Nanobody variants against bacterial ribosomal protein bS16

The target is bS16, a protein of the bacterial small ribosomal subunit. The site lies on two of its helices and the adjoining loops, where lysines and glutamines surround nonpolar side chains.

Target sequence: MGVRIRLRRAGKTNAPFYQIIVADARAPRDGKFIEKLGYYDPRNENLHIKMDRLQEWVKKGAQLSNPVKVLVKRWQKEKGETSKEEVRNDEGTD

Starting nanobody: EVQLVESGGGLVQAGESLRLSCAASGSIADSIYIGWYRQPPGKQREGVAAIVLGEIIDYAESVKGRFAISKANAKNTVYLQMNSLRPEDTAVYYCKVLYLGGAYWGQGTQVTVSS

Predicted structure:
């Protein structure tokens, strides 16, 4: 029983991207998916992950494919190297 | 909230072992990342060992086979078992946790390995 988080090639003829998707583990590779969690463009290494949604699926038992594991490790290292506590309401009016 | 407390550092001889602990004031089960960084003298802070999304374990190549990361969710504590220590493992070791809202660091614990 399971849900997997994996990459799916997507995009138009001249702009291919990988989508990060949630799918039933028994679904065909190009079949239906449940949710899009983000994307990855390998040429410029642009990476976007809805980490709140990904974390919720993993808490429910979703399994990460190996390529997604690599992307998640990359994502967290980028956040970790800018490990600055965020300050809210500091951009208010004078 | 920066409430991570490292312990277990000290002065040891090469080949000996140390076990570091990091107690968190918040749930580590809800973290995206929890793990250890180190800063050797005069060098940049570098990653050592990590547990990502509660299941992905990652080690720096220089410590594979010698260091082991583990956690106890009920105690909100992460551990680093450091075996076969070498002088180049000398560093301040920091615990880090990453949540969706940001990262928190401990103040660090010194590990010094004499030859």
């Amino acid at each position: 029983m399971g849900v997997r988080i994996r990459l799916r090639r997507a995009g138009k003829t001249n702009a291919p991207f990988y989508q990060i998707i949630v799918a039933d583990a028994r679904a065909p590779r190009d079949g239906k998916f449940i949710e899009k969690l983000g994307y990855y463009d390998p040429r410029n290494e642009n990476l976007h992950i809805k980490m709140d949604r990904l974390q919720e699926w993993v808490k429910k038992g979703a399994q990460l494919s190996n390529p997604v594991k690599v992307l998640v490790k990359r994502w967290q290292k980028e956040k970790g190297e800018t490990s600055k506590e965020e300050v809210r309401n500091d951009e208010g009016t004078d | 909230e920066v409430q991570l407390v490292e312990s277990g550092g000290g002065l040891v001889q090469a080949g000996e072992s140390l076990r570091l602990s990091c107690a968190a004031s918040g749930s580590i089960a809800d973290s995206i990342y929890i793990g250890w960084y180190r800063q050797p003298p005069g060098k940049q802070r570098e990653g050592v060992a990590a547990i990502v999304l509660g299941e992905i374990i990652d080690y720096a190549e220089s410590v594979k086979g010698r260091f082991a990361i583990s956690k106890a969710n009920a105690k909100n504590t992460v551990y680093l078992q450091m075996n076969s220590l070498r002088p180049e493992d000398t560093a301040v070791y920091y615990c880090k946790v990453l949540y969706l809202g940001g990262a928190y660091w401990g103040q660090g614990t010194q590990v010094t390995v004499s030859s």

All structures and effects here are computed, and none has been confirmed by experiment. Numbering runs sequentially along each chain, without an antibody numbering scheme. Every mutation is in the nanobody, and each variant is built on and compared with the reference, the best design so far.

Q: CDR3's Ala103 just grazes target Ser83. Is alanine 103 to glycine positive, negative or null for affinity?

A: Negative, by prediction. No reliable binding arrangement emerges. So faint a contact explains little, but glycine may make the loop too flexible.

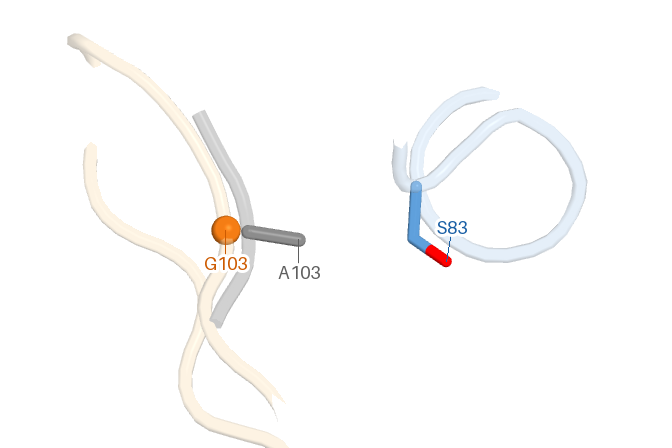
Alanine 103 to glycine, overlaid on the reference pose near target Ser83, with the old side chain gray, the new orange and target residues blue. Each close-up shows one of several predicted models, with close polar atoms joined by dashes; only those that persist from model to model count as bonds in the text.

Q: CDR2's Val52 rests against target Gln76. With valine 52 to isoleucine, does binding drop?

A: No, predicted binding climbs, and this becomes the reference. Ile52 reaches target Lys73 as well as Gln76, its extra carbon probably filling space beside the lysine's nonpolar stem. As the nanobody shifts, its Ile56 gains target Val72 and its Ile32 loses target Trp75.

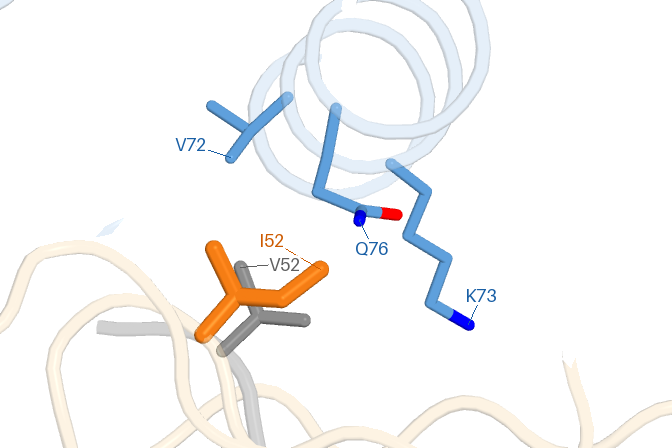
Valine 52 to isoleucine, with target Val72, Lys73 and Gln76.

Q: CDR3's Tyr104 has no lasting contact with the target. Does the tyrosine 104 to asparagine variant hold on more tightly?

A: Seemingly not; its predicted grip loosens sharply, with no dependable pose. Contacts do not explain this, though the ring may support the loop.

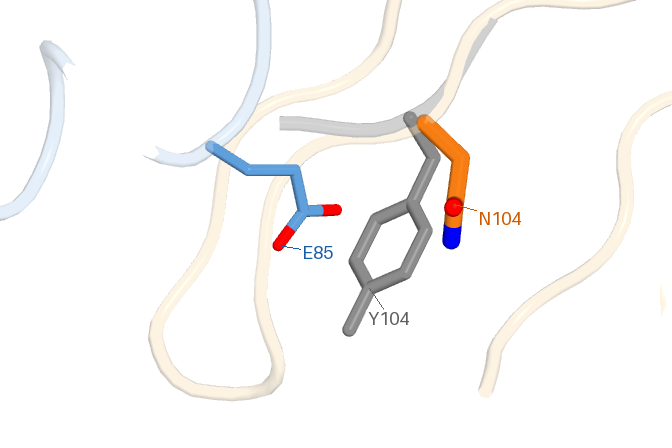
Tyrosine 104 to asparagine, overlaid on the reference pose near target Glu85.

Q: CDR3's Leu100 lies against target Met51 and Asp52. Does leucine 100 to glycine improve recognition?

A: No, predicted recognition worsens greatly, and the complex cannot be modelled with confidence. Glycine leaves nothing to cover the methionine, probably removing a hydrophobic anchor.

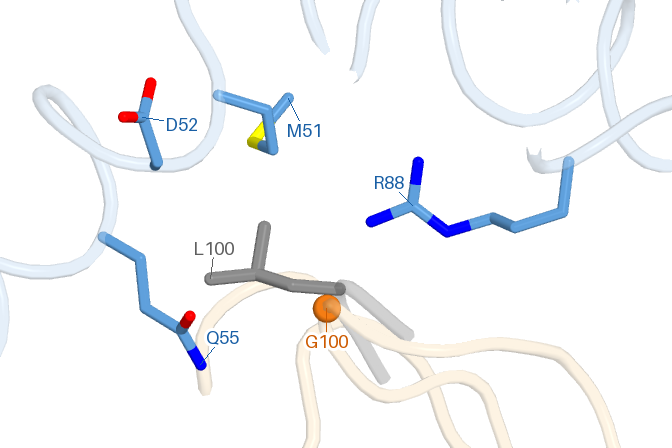
Leucine 100 to glycine, overlaid on the reference pose by target Met51, Asp52, Gln55 and Arg88.

Q: CDR3's Tyr99 makes no consistent target contact. Does the tyrosine 99 to arginine variant lose affinity?

A: Yes, much predicted affinity is lost, along with any clear pose. No lost contact accounts for it; perhaps the tyrosine shapes the loop carrying the nanobody's Leu100.

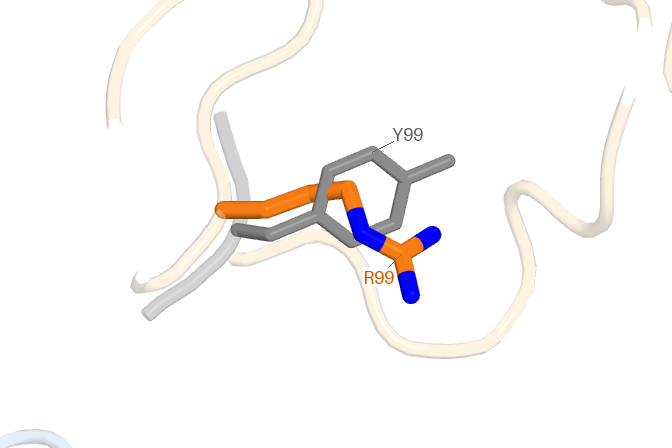
Tyrosine 99 to arginine, overlaid on the reference pose, with no target residue near enough to draw.

Q: Tyr104, again, lacks a steady partner on the target. Is tyrosine 104 to tryptophan positive, negative or null?

A: Strongly negative, most likely, with no trustworthy pose predicted. Since both a small polar residue and a larger ring fare badly, the loop may need tyrosine's particular shape.

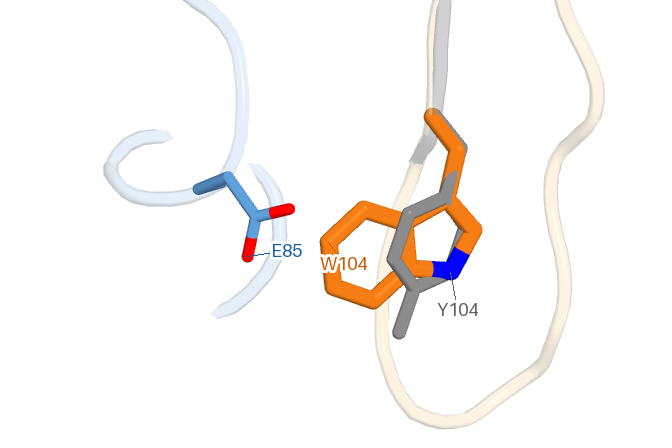
Tyrosine 104 to tryptophan, overlaid on the reference pose near target Glu85.

Q: In CDR1, Asp30 forms a salt bridge with target Lys59 and a backbone hydrogen bond to target Gln55, while Ile32 touches target Met51. CDR2's Ile52 meets target Lys73 and Gln76. With aspartate 30 to glutamine, isoleucine 32 to tyrosine and isoleucine 52 to threonine, does binding drop?

A: Yes, predicted binding drops steeply, and the placement is uncertain. Lost charge, added bulk or reduced nonpolar surface could each be responsible.

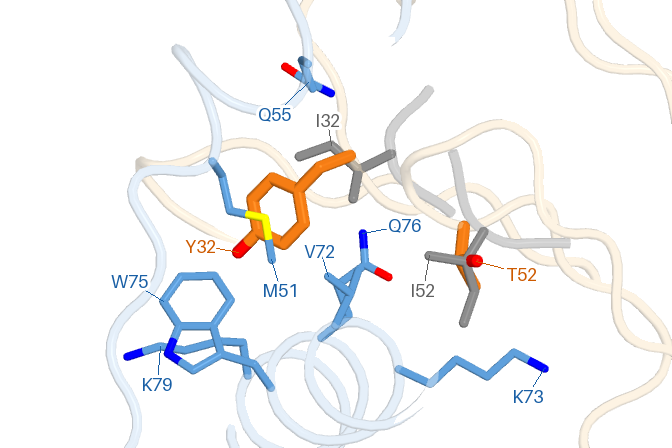
Isoleucine 32 to tyrosine and isoleucine 52 to threonine, with target residues including Met51, Lys73 and Gln76.

Q: CDR3's Gly102 has no regular target contact. Does the glycine 102 to threonine variant grip more tightly?

A: Seemingly not; its modelled grip is far looser. Thr102 finds no partner, the pose moves, and the nanobody's Leu100 leaves target Met51 and Asp52. The loop may need a bend that glycine allows.

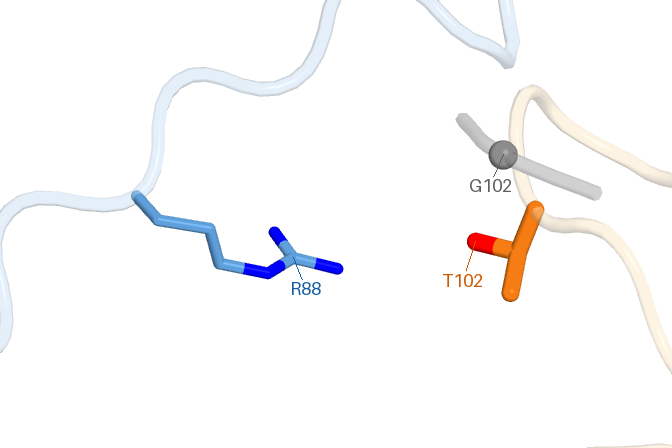
Glycine 102 to threonine, with target Arg88.

Q: Ile32 touches target Met51, CDR1's Ile34 has no steady contact, and CDR2's Glu55 brushes target Val58 and Leu64. Do isoleucine 32 to leucine, isoleucine 34 to valine and glutamate 55 to glutamine improve recognition?

A: Yes, predicted recognition improves, and all three carry forward in the new reference. Leu32 touches target Met51 and Gln55, while Val34 still has no partner. The nanobody's Gln55 hydrogen-bonds to the backbone of target Ala62 and Leu64, lies against Gln63 and Leu64, and makes a backbone hydrogen bond to Lys69. An amide can donate hydrogen bonds to backbone carbonyls, unlike a charged glutamate, which may explain the gain, though no mutation is isolated. The shifted pose costs the nanobody's Ile52 its contact with target Gln76, its Leu53 one with target Met51, and its Asp58 a salt bridge with target Lys77.

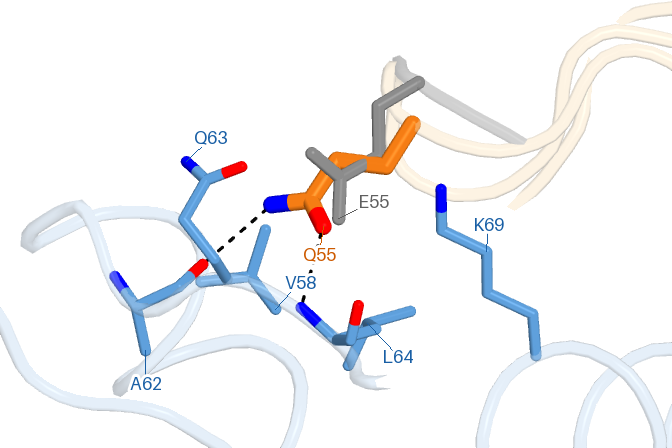
Glutamate 55 to glutamine, with target Val58, Ala62, Gln63, Leu64 and Lys69.

Q: CDR1's Tyr33 leans on target Gln76, the nanobody's Gln55 bonds to target Ala62, Leu64 and Lys69, and its Ala103 grazes target Ser83. Do tyrosine 33 to asparagine, glutamine 55 to alanine and alanine 103 to serine cost affinity?

A: Yes, predicted affinity falls a long way. Asn33 still touches target Gln76 and Ser103 skims target Ser83 and Asp90, but Ala55 holds nothing. The missing hydrogen bonds are a plausible, unproven cause.

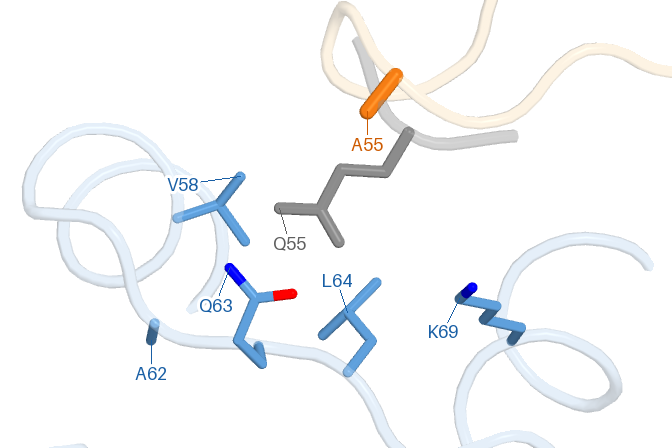
Glutamine 55 to alanine, with target Val58, Ala62, Gln63, Leu64 and Lys69.

Q: Leu32 touches target Met51 and Gln55, Ile52 touches target Lys73, and CDR2's Tyr59 has no stable contact. Are leucine 32 to asparagine, isoleucine 52 to serine and tyrosine 59 to phenylalanine together positive, negative or null?

A: Strongly negative, in the prediction. Asn32 keeps target Met51, both it and Ser52 hydrogen-bond to target Gln76, and Phe59 remains unengaged. The new bonds may not repay the lost nonpolar packing.

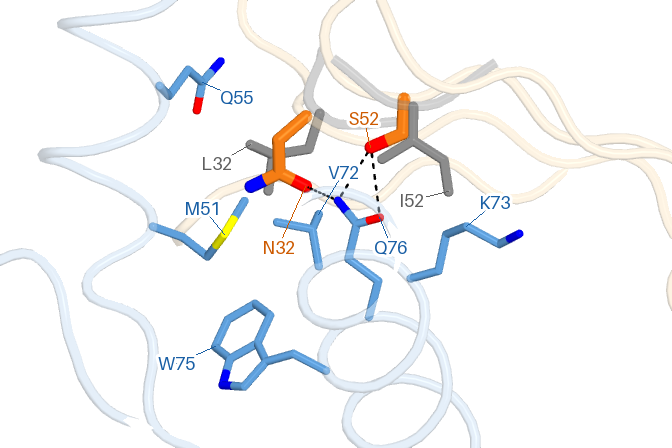
Leucine 32 to asparagine and isoleucine 52 to serine, with target residues including Met51, Lys73 and Gln76.

Q: CDR2's Ile56 nestles among target Leu64, Lys69, Val72 and Lys73. With isoleucine 56 to arginine, does binding drop?

A: Yes, predicted binding plunges, leaving no credible pose. A long, positive side chain probably suits neither the nonpolar patch nor its flanking lysines.

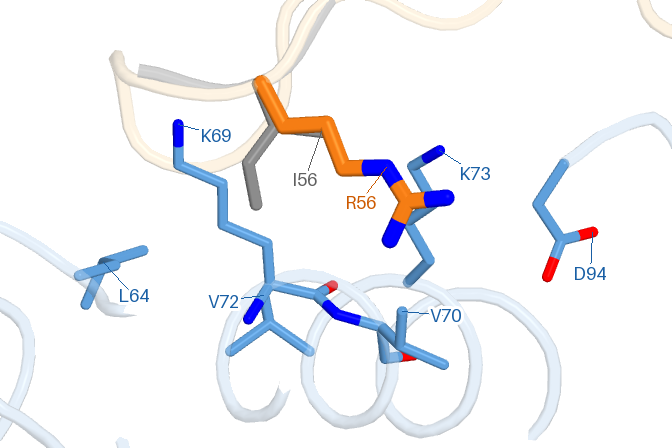
Isoleucine 56 to arginine, overlaid on the reference pose among target residues including Leu64, Lys69, Val72 and Lys73.

Q: Leu32 meets target Met51 and Gln55, Tyr33 meets target Gln76, and CDR2's Leu53 meets target Leu54 and Gln55. Do leucine 32 to aspartate, tyrosine 33 to lysine and leucine 53 to glycine tighten the grip?

A: Seemingly not; the predicted grip is much weaker and the pose unresolved. Removing two leucines probably strips away hydrophobic contact, though the new charges could also matter.

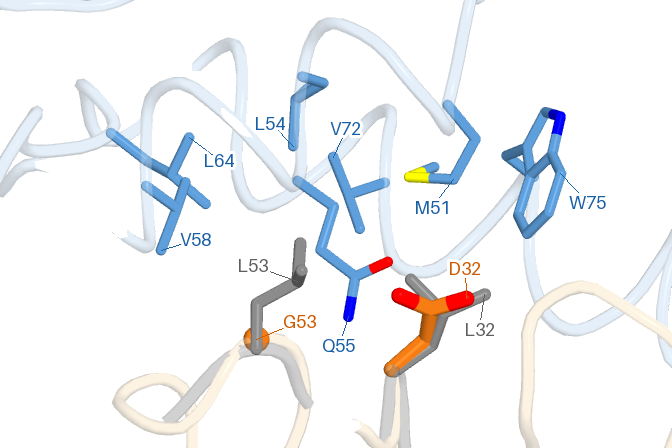
Leucine 32 to aspartate and leucine 53 to glycine, overlaid on the reference pose by target residues including Met51, Leu54 and Gln55.

Q: Tyr33 touches target Gln76, CDR2's Asp58 forms a salt bridge with target Lys73, and Leu100 covers target Met51 and Asp52. Do tyrosine 33 to serine, aspartate 58 to leucine and leucine 100 to isoleucine improve recognition?

A: No; predicted recognition is about the same, and the reference stays. Ser33 hydrogen-bonds to target Gln76, Leu58 lies along target Lys73 without the salt bridge, and Ile100 keeps both partners. The nanobody's Ile52 also regains target Gln76, so gains and losses may cancel.

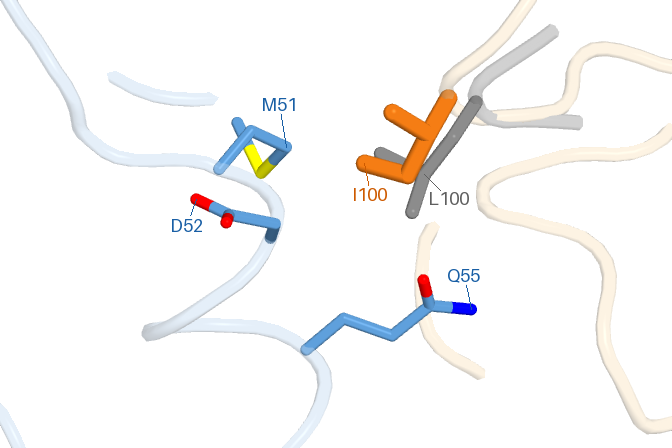
Leucine 100 to isoleucine, with target Met51, Asp52 and Gln55.

Q: Asp30 engages target Gln55 and Lys59, neighboring Ser31 grazes target Gln55, and Asp58 pairs with target Lys73. Do aspartate 30 to asparagine, serine 31 to asparagine and aspartate 58 to tyrosine cost affinity?

A: Yes, the predicted loss is large, with no convincing pose. Giving up both salt bridges on this lysine-rich surface is a likely reason, though tyrosine's bulk may contribute.

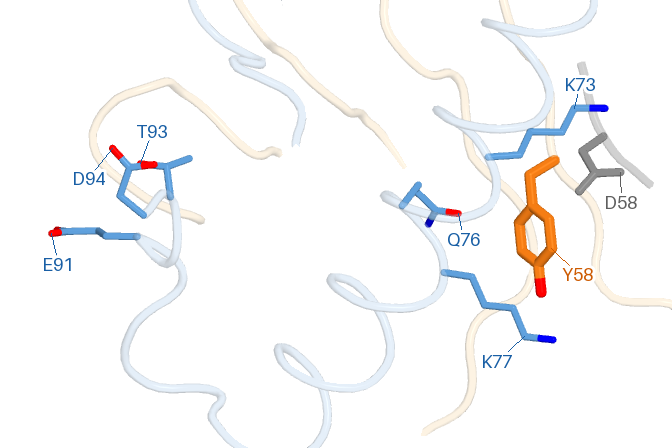
Aspartate 58 to tyrosine, with target residues including Lys73, Gln76 and Lys77.

Q: Ala103 makes only glancing contact with target Ser83. Is alanine 103 to serine, alone, positive, negative or null?

A: Null, most likely, so the reference stands. The modelled pose shifts and Ser103 has no steady partner. This suggests the serine was not the main problem when combined with Asn33 and Ala55.

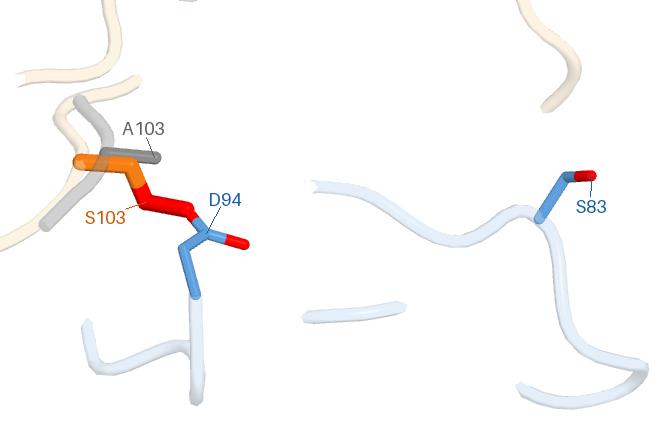
Alanine 103 to serine, with target Ser83 and Asp94.

Q: Asp58 pairs with target Lys73, CDR3's Lys96 brushes target Gln76 and Gly80, and Ala103 grazes target Ser83. With aspartate 58 to leucine, lysine 96 to glutamine and alanine 103 to serine, does binding drop?

A: Yes, predicted binding drops heavily, and no firm pose is found. Leu58 and Ser103 each appear in tolerated variants, so suspicion falls on Gln96 or on the combination.

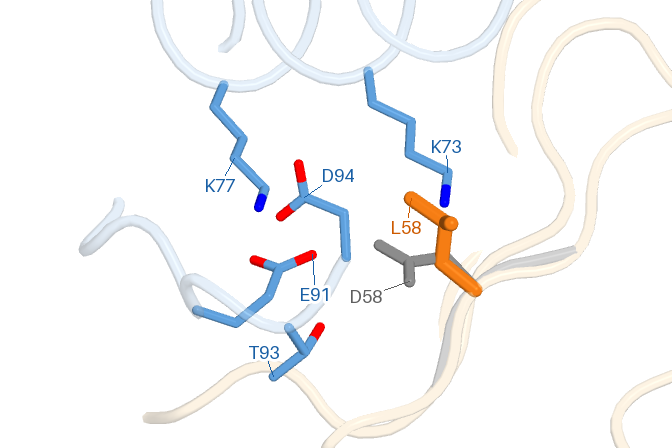
Aspartate 58 to leucine, overlaid on the reference pose near target residues including Lys73 and Lys77.

Q: Ala103 sits at the rim, just reaching target Ser83. Does the alanine 103 to glutamine variant hold on more tightly?

A: Seemingly not; its predicted grip stays similar, and the reference is kept. Gln103 finds no lasting partner. In a possibly even trade, the nanobody's Ile52 and Asp58 regain target Gln76 and Lys77 respectively, while its Gln55 loses the bond to target Lys69.

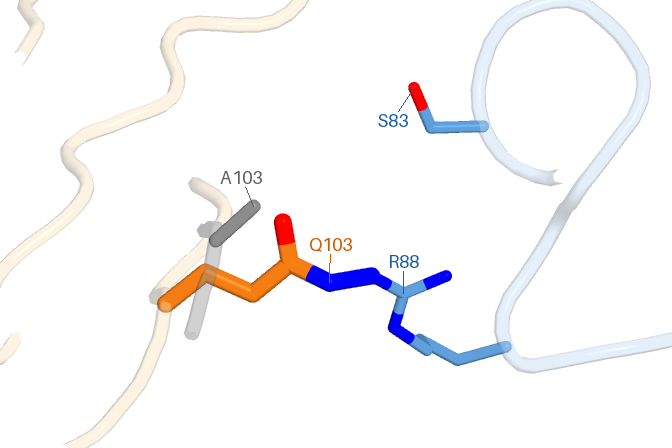
Alanine 103 to glutamine, with target Ser83 and Arg88.

The best design overall carries isoleucine 32 to leucine, isoleucine 34 to valine, valine 52 to isoleucine and glutamate 55 to glutamine. It is predicted to bind far better than the start, with moderate confidence in its interface.

Final nanobody: EVQLVESGGGLVQAGESLRLSCAASGSIADSLYVGWYRQPPGKQREGVAAIILGQIIDYAESVKGRFAISKANAKNTVYLQMNSLRPEDTAVYYCKVLYLGGAYWGQGTQVTVSS

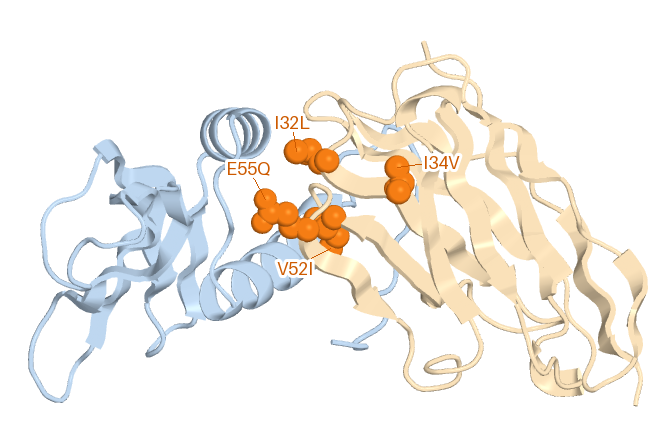
The whole final complex, with the target pale blue, the nanobody pale orange and side chains that differ from the start as orange spheres.

The predictions favor branched nonpolar side chains on the nanobody: Leu32 and leucine or isoleucine at 100 over target Met51, Ile52 against target Lys73, Leu53 against target Leu54, and Ile56 by target Leu64 and Val72. Around these they favor the nanobody's Gln55 bonding to the target's loop backbone and its Asp30 facing target Lys59, although neither is tested alone. Nanobody positions 33 and 58 accept serine and leucine in one combination, and 103 accepts serine or glutamine.

They disfavor arginine at nanobody position 56, glycine at 100 or 103, and combinations that make the nonpolar contacts polar or remove both aspartates. They also favor keeping the nanobody's Tyr99, Gly102 and Tyr104, which make no steady contact but may hold CDR3 in shape.